# A nanobody on the strands and loops of GroES

The nanobody in this walk-through covers a patch of short strands, their neighboring loops and the N-terminal stretch of GroES, a co-chaperonin from Bacteria candidate phyla. The structures are modeled, so read every effect on binding as a prediction drawn from them and never as a measurement.

Target sequence: MAMKGLKVKPLGDRVLVQELKDETEHGGIVLPEGADSDQDYLKAEVLAVGTDEKEIKVKKGDQVLLNSFSAKKLKLEDQEYLIVKSKDILALLEQ

Starting nanobody: QVQLVESGGGLVQAGGSLTLSCVASGRTSSINAMGWFRQAPGKEREFVAAINLVLDDENYADSVKGRFTISRDDAKNTVYLQMNSLKPEETAVYYCAARPQAGTSPSLSLYDYWGQGTQVTVSS

Backbone model:
């Protein structure tokens, strides 16, 4: 049985994202988990946006930089996602 | 490794319809999203549509919304692109792409696997 198609629609100024875990820019060295501070920043992909169109400045498919401390973890179907308020998205990343 | 093979391209009159298919083979269990891109002569490859295979969610380029539909058949490891109301400007080579992350990003750099492309020609 496949529980495919479960859709998460954030409300208000919230955005659903998934972390883009890649190798570091320092020659592909992957830092140990926990080596960074609890206030580390992370790169993520926007999967869905909430209903507050005036506050939300990103769209589905964008890559963003956000403060990991501000995000709420959500685990669905063995995948980990993050919910974050739009104001805590620090930057839109291109390529 | 994952291999992608597109089919269904061809010549169609403006206003017509065409369905593209992309069959994935190899380690397809590692693929959590697939998409379609296109490249017209002298232009950069551009995003058309993507499907998040985990959340069953879709994303479309603004230029194709309402006319194109991406869909899947998991039993056949196949993703389709139904293209309706085709315009001459949509003449291009259409590429299937796949990625391990579950998302619908239009960014080419996130897609690890690519097919050879199938030609779509829309006559005016």
């Amino acid at each position: 049985m496949a529980m495919k198609g479960l859709k998460v629609k954030p409300l208000g100024d919230r955005v659903l994202v998934q972390e883009l875990k890649d190798e570091t820019e320092h020659g592909g060295i992957v830092l140990p988990e926990g080596a960074d501070s609890d206030q580390d920043y992370l790169k993520a992909e926007v999967l869905a946006v909430g209903t507050d169109e005036k506050e939300i400045k990103v769209k589905k498919g964008d890559q963003v930089l956000l403060n990991s401390f501000s995000a709420k973890k959500l685990k669905l179907e063995d995948q980990e996602y993050l919910i974050v308020k739009s104001k805590d998205i620090l930057a839109l990343l291109e390529q | 490794q994952v291999q992608l093979v597109e089919s269904g391209g061809g010549l169609v009159q403006a206003g017509g319809s065409l369905t593209l298919s992309c069959v994935a083979s190899g380690r397809t269990s590692s693929i959590n999203a697939m998409g379609w891109f296109r490249q017209a002569p002298g232009k950069e490859r551009e995003f058309v549509a993507a499907i998040n295979l985990v959340l069953d969610d879709e994303n479309y380029a603004d230029s194709v919304k309402g006319r194109f539909t991406i869909s899947r058949d998991d039993a056949k490891n196949t993703v389709y692109l139904q293209m309706n109301s085709l315009k001459p400007e949509e003449t291009a080579v259409y590429y299937c792409a796949a990625r391990p992350q579950a998302g619908t990003s239009p960014s080419l750099s996130l897609y690890d696997y690519w097919g050879q492309g199938t030609q779509v020609t829309v006559s005016s």

Numbering is sequential along each chain, without an antibody scheme. Target residues are labeled as such, and all others belong to the nanobody. Each design is built on and compared with the baseline, the best design so far.

## The rim of the interface

P100R replaces a CDR3 proline that has no consistent contact with the target. The predicted effect is positive, and this design becomes the baseline. R100 only grazes target T24, but Q101 and N59 gain hydrogen bonds to the backbones of target E19 and K60, respectively, and N77 settles against target M1. Removing the rigid proline may let the loop seat better.

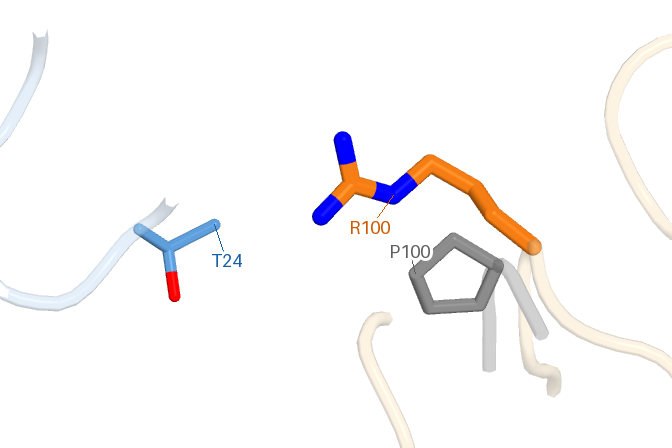
P100R near target T24, with the old side chain in gray, the new one in orange and target residues in blue. Throughout, dashed lines are the polar contacts of just the one model drawn; the description keeps to bonds found in a majority of the models.

In CDR1, S29Q changes a serine that brushes target M1. Predicted binding is essentially unchanged, so the baseline stays. Glutamine makes the same faint contact, and its extra length apparently finds no partner.

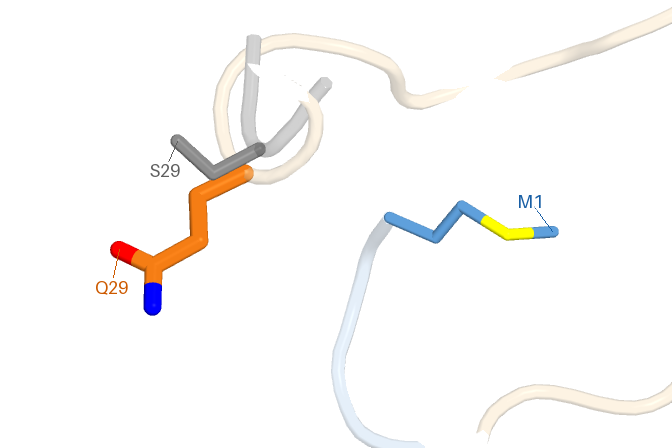
S29Q beside target M1.

## CDR3 along the target strands

T104K alters a residue whose backbone hydrogen-bonds to target E45. The design ranks far lower and is dropped. No reliable pose emerges. A lysine near a glutamate looks attractive on paper, but its long side chain may not fit where the backbone lies so close.

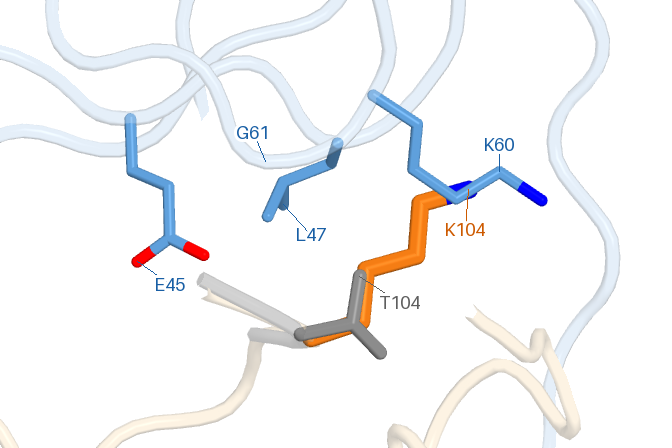
T104K overlaid on the earlier pose, with target E45, L47, K60 and G61.

S107 lightly touches target Q63 and Q95, and S107H gives it a ring. This is predicted to diminish binding, so serine stays. Histidine adds only a glancing contact with target G61. R72 and A102 gain hydrogen bonds, but T28 loses its bond to target M1, and L55 and D57 stop packing on target L47 and K60. The bulkier residue may shift the whole nanobody.

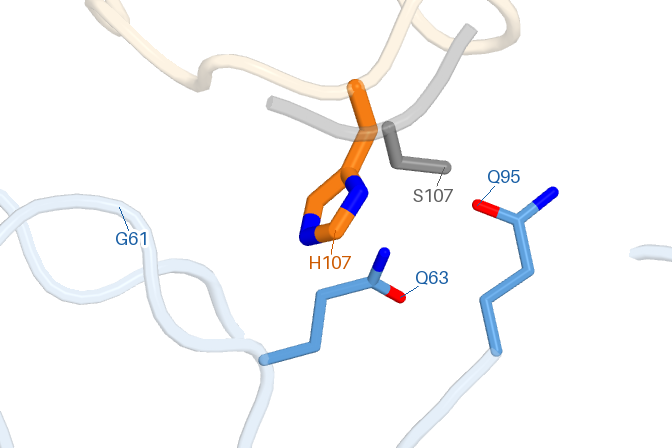
S107H with target G61, Q63 and Q95.

## CDR1 and CDR2 near the target's N-terminus

S29Y and N52D arrive together, at positions that skim target M1 and L47, respectively. The result is a much poorer predicted binder with no dependable pose, and it is discarded. Either the large tyrosine or a new charge beside a leucine could be responsible.

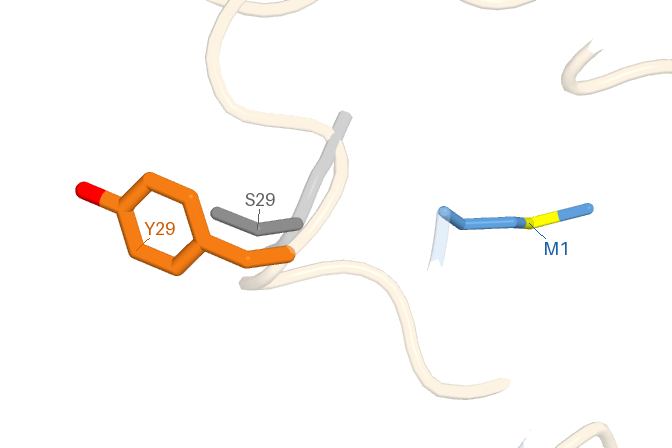
S29Y, one of the paired mutations, with target M1.

L55I reshapes a CDR2 side chain that rests on target L47. The design ranks about level, and leucine is retained. Isoleucine packs on target V8 instead. A102 gains contacts with target Q18 and Y81, while T28 and N59 lose hydrogen bonds. These exchanges seem to cancel, with either hydrophobic side chain finding a partner.

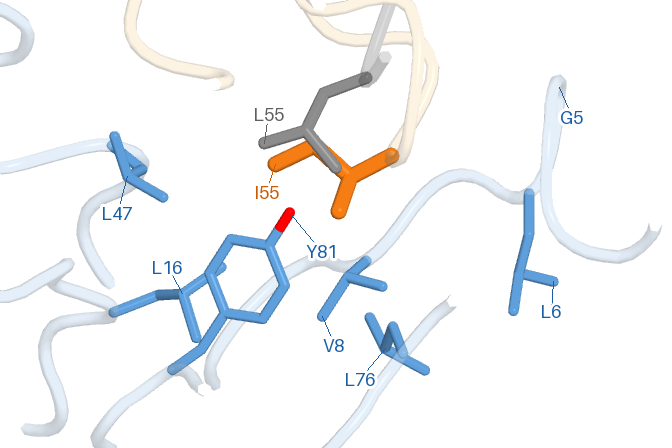
L55I among target V8, L16, L47 and Y81.

## Where CDR3 and CDR2 meet the target backbone

S105Y replaces a serine that packs on target E45, bonds to it through its own backbone, and also hydrogen-bonds to the backbone of target G61. The predicted effect is strongly negative, and the mutation is set aside. With no trustworthy pose to inspect, the likely explanation is that an aromatic ring crowds a close-fitting site.

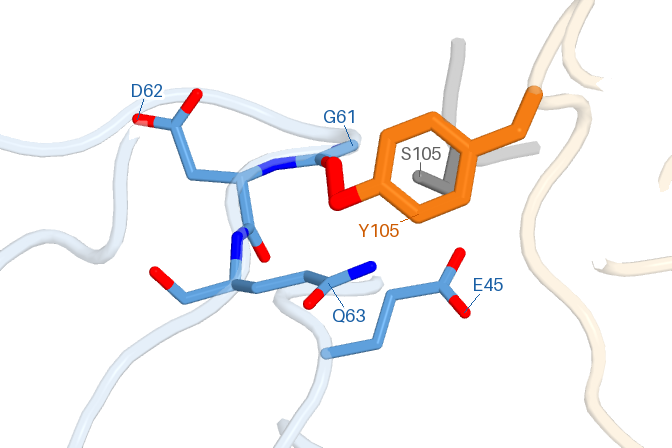
S105Y with target E45, G61, D62 and Q63.

V54I lengthens a CDR2 residue whose backbone pairs with that of target G5 and L6. Predicted binding holds steady, as does the baseline. I54 loses those bonds and makes light contacts, including with target Q79 and Y81, while N77 leaves target M1. The added surface may just offset these losses.

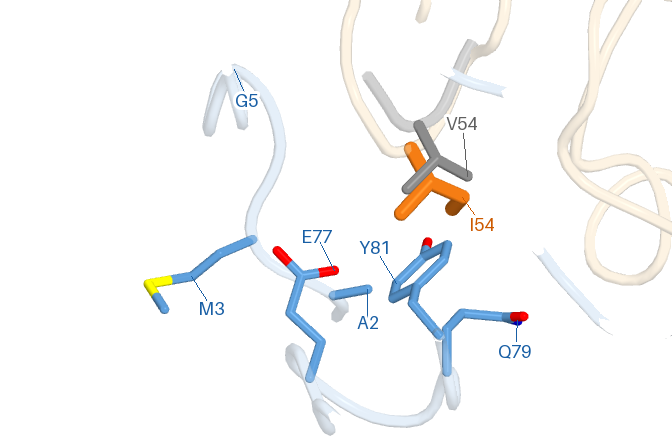
V54I with target M3, G5, Q79 and Y81.

S105R returns to the serine held between target E45 and G61. This design ranks far lower and is not kept. Its pose is unresolved despite the possibility of a salt bridge to target E45. Tyrosine and arginine differ in chemistry but are both large, which points to limited room.

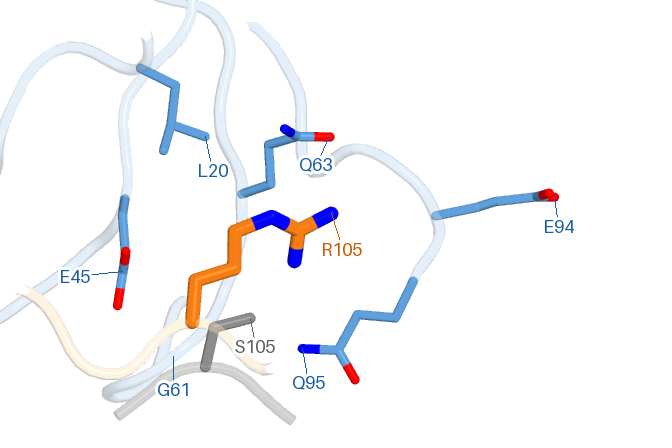
S105R with target E45, G61 and Q63.

## CDR3 beside target Q18 and L20

A102T changes an alanine in loose contact with target Q18, E45 and L47. The mutation is predicted to boost binding and joins the baseline. T102 hydrogen-bonds to target Q18, although N77 loses its packing on target M1 and S105 its bond to target G61. A compact hydroxyl-bearing side chain seems well matched to the glutamine's amide.

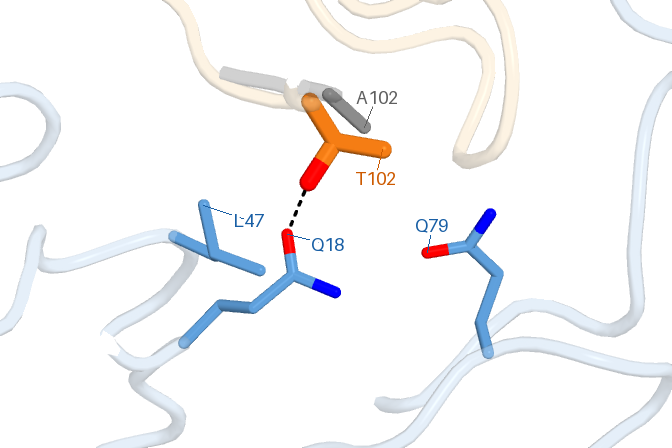
A102T with target Q18, L47 and Q79.

Next door, Q101L replaces a glutamine that bonds to the backbone of target E19 and packs on target L20. A much poorer predicted binder results, so glutamine remains. Leucine merely brushes target Q18 and L20. V54 and T102 gain backbone bonds, but D56 loses its salt bridge and packing with target K4, and N59 its bond to target K60. Leucine cannot supply the side-chain hydrogen bond that probably positions this loop.

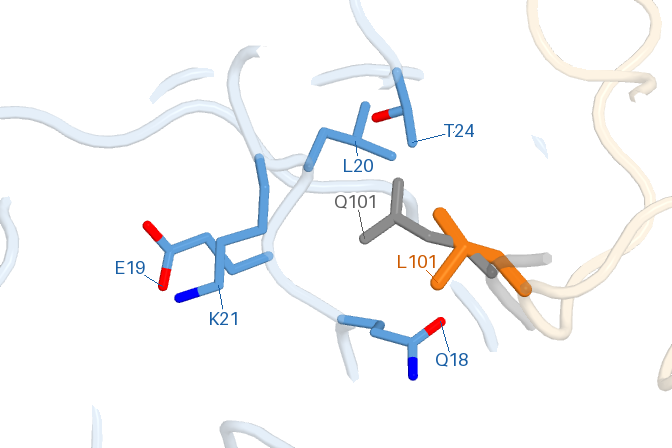
Q101L with target Q18, E19 and L20.

## Contacts across the CDR loops

S29F and V54I are combined, at a serine grazing target M1 and a valine paired with the backbone of target G5. The design ranks far higher, and both mutations enter the baseline. I54 keeps the backbone bond and packs on target Q79. F29 still only grazes target M1, and T28 loses a hydrogen bond to that residue. These modest changes do not explain so large a gain. V54I alone was neutral on an earlier baseline and S29F is untested alone, so neither can take the credit.

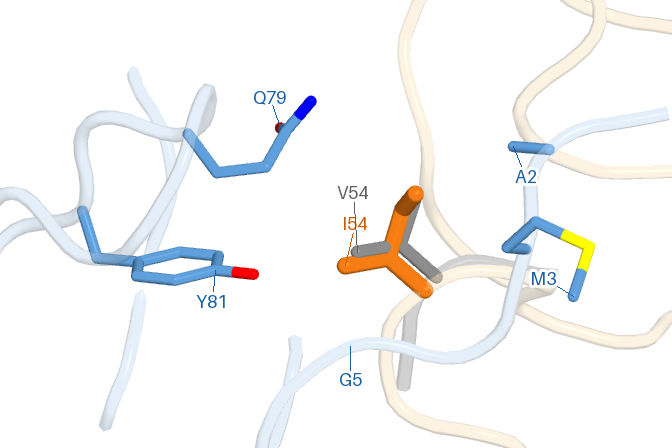
V54I, made together with S29F, with target G5, Q79 and Y81.

G103L adds a side chain to a CDR3 glycine that skims target E45 and L47. The predicted effect is sharply negative, and glycine stays. The model cannot place the nanobody with confidence. The loop may need either glycine's small size or its unusual backbone freedom.

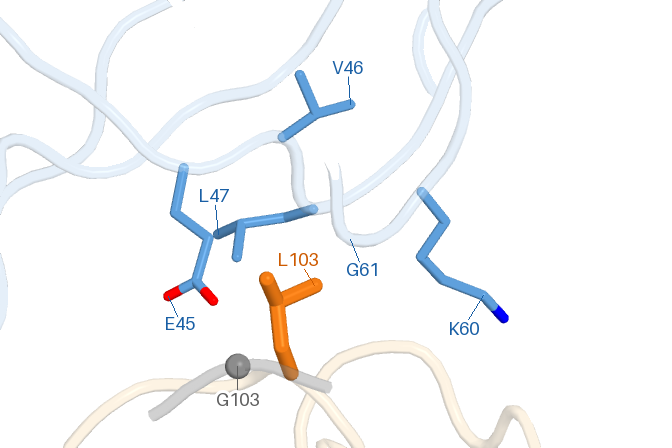
G103L with target E45, V46, L47 and G61.

F29P replaces the phenylalanine that lightly touches target M1. It is predicted to diminish binding greatly and is discarded. Proline has no steady target contact, and M34, N77 and V79 all lose their hold on target M1. Proline may distort CDR1 and disturb the site that receives this methionine.

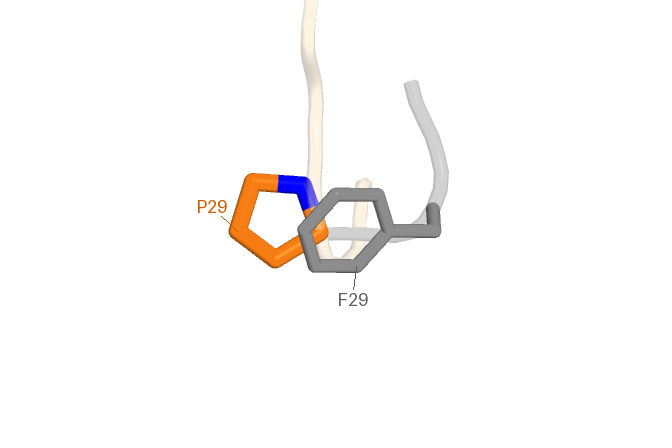
F29P, with the previous nanobody overlaid on the new pose and no target residue near enough to draw.

I54A trims the residue that bonds to the backbone of target G5 and packs on target Q79. The design ranks much lower, leaving isoleucine in place. Alanine keeps both interactions, and Q101 even gains a hydrogen bond and packing with target Q18, so the contacts do not explain the drop. Valine and isoleucine may provide a bulk that alanine lacks.

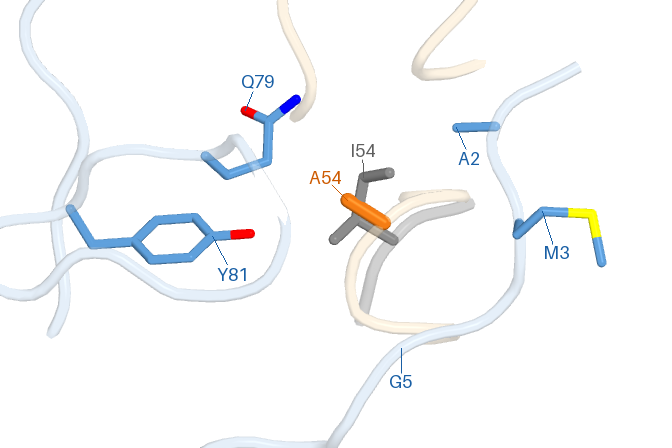
I54A with target G5, Q79 and Y81.

E58K reverses the charge of a residue whose backbone bonds to target K60, while S109I changes a serine with no lasting target contact. Together their predicted effect is strongly negative, and neither is kept. K58 retains the bond and I109 brushes target Q95, but T28, I31 and M34 lose their contacts with target M1 and A2. Repulsion from target K60 is conceivable, though the two mutations cannot be separated.

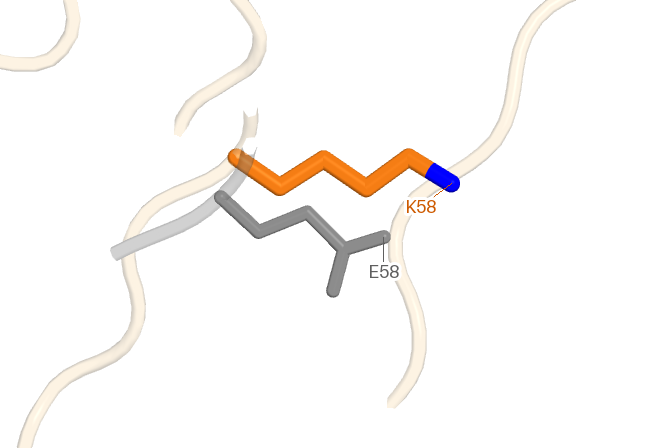
E58K, made together with S109I, with no target residue near enough to draw.

L55E and L110T make polar two leucines that pack on target L47 and L20, respectively. This is a far poorer predicted binder, and the baseline stands. No credible pose is found. Losing hydrophobic packing at either site, or burying the glutamate's charge, could account for it.

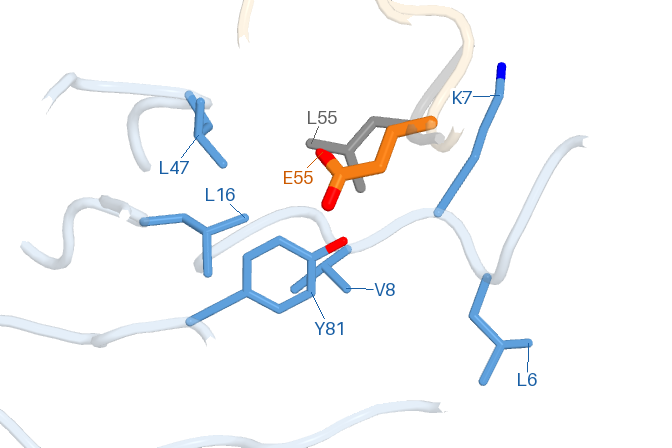
L55E from the paired mutations, overlaid on the earlier pose with target V8, L16, L47 and Y81.

## The whole interface

The best design carries S29F, V54I, P100R and A102T. It ranks far higher than the starting nanobody, and its interface is predicted with confidence.

Final nanobody: QVQLVESGGGLVQAGGSLTLSCVASGRTFSINAMGWFRQAPGKEREFVAAINLILDDENYADSVKGRFTISRDDAKNTVYLQMNSLKPEETAVYYCAARRQTGTSPSLSLYDYWGQGTQVTVSS

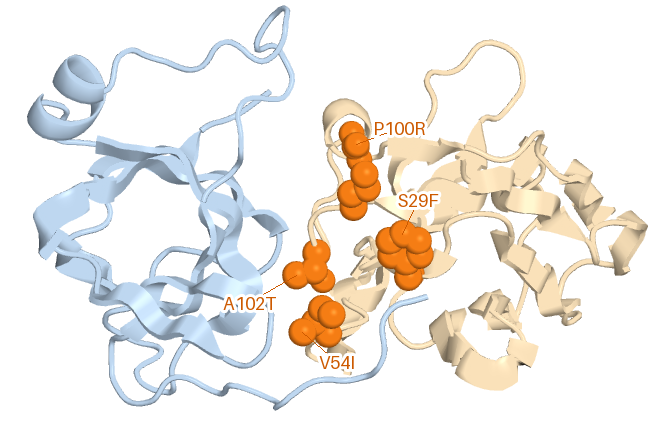
The final complex, with the target in pale blue, the nanobody in pale orange and the mutated side chains as orange spheres.

The predictions favor a binder that holds the target's N-terminus. T28, I31 and I54 pair with the backbones of target M1, A2 and G5, respectively, while M34, L53 and V79 pack around target M1. Framework residues R72 and N77 add hydrogen bonds here. Phenylalanine at 29 with isoleucine at 54 is the preferred combination among those tried.

Elsewhere, charge and polarity match the surface. D56 and D57 form salt bridges with target K4 and K60, and R99 with target E45, while L55 and L110 cover target L47 and L20. In CDR3, the models favor arginine over proline at 100, a hydrogen-bonding glutamine at 101 and threonine at 102. Positions 103 to 105 appear to need small residues, so that the backbone can reach target E45.

The predictions argue against long or bulky side chains at 103 to 105, histidine at 107, leucine at 101, proline at 29, alanine at 54, and making both 55 and 110 polar.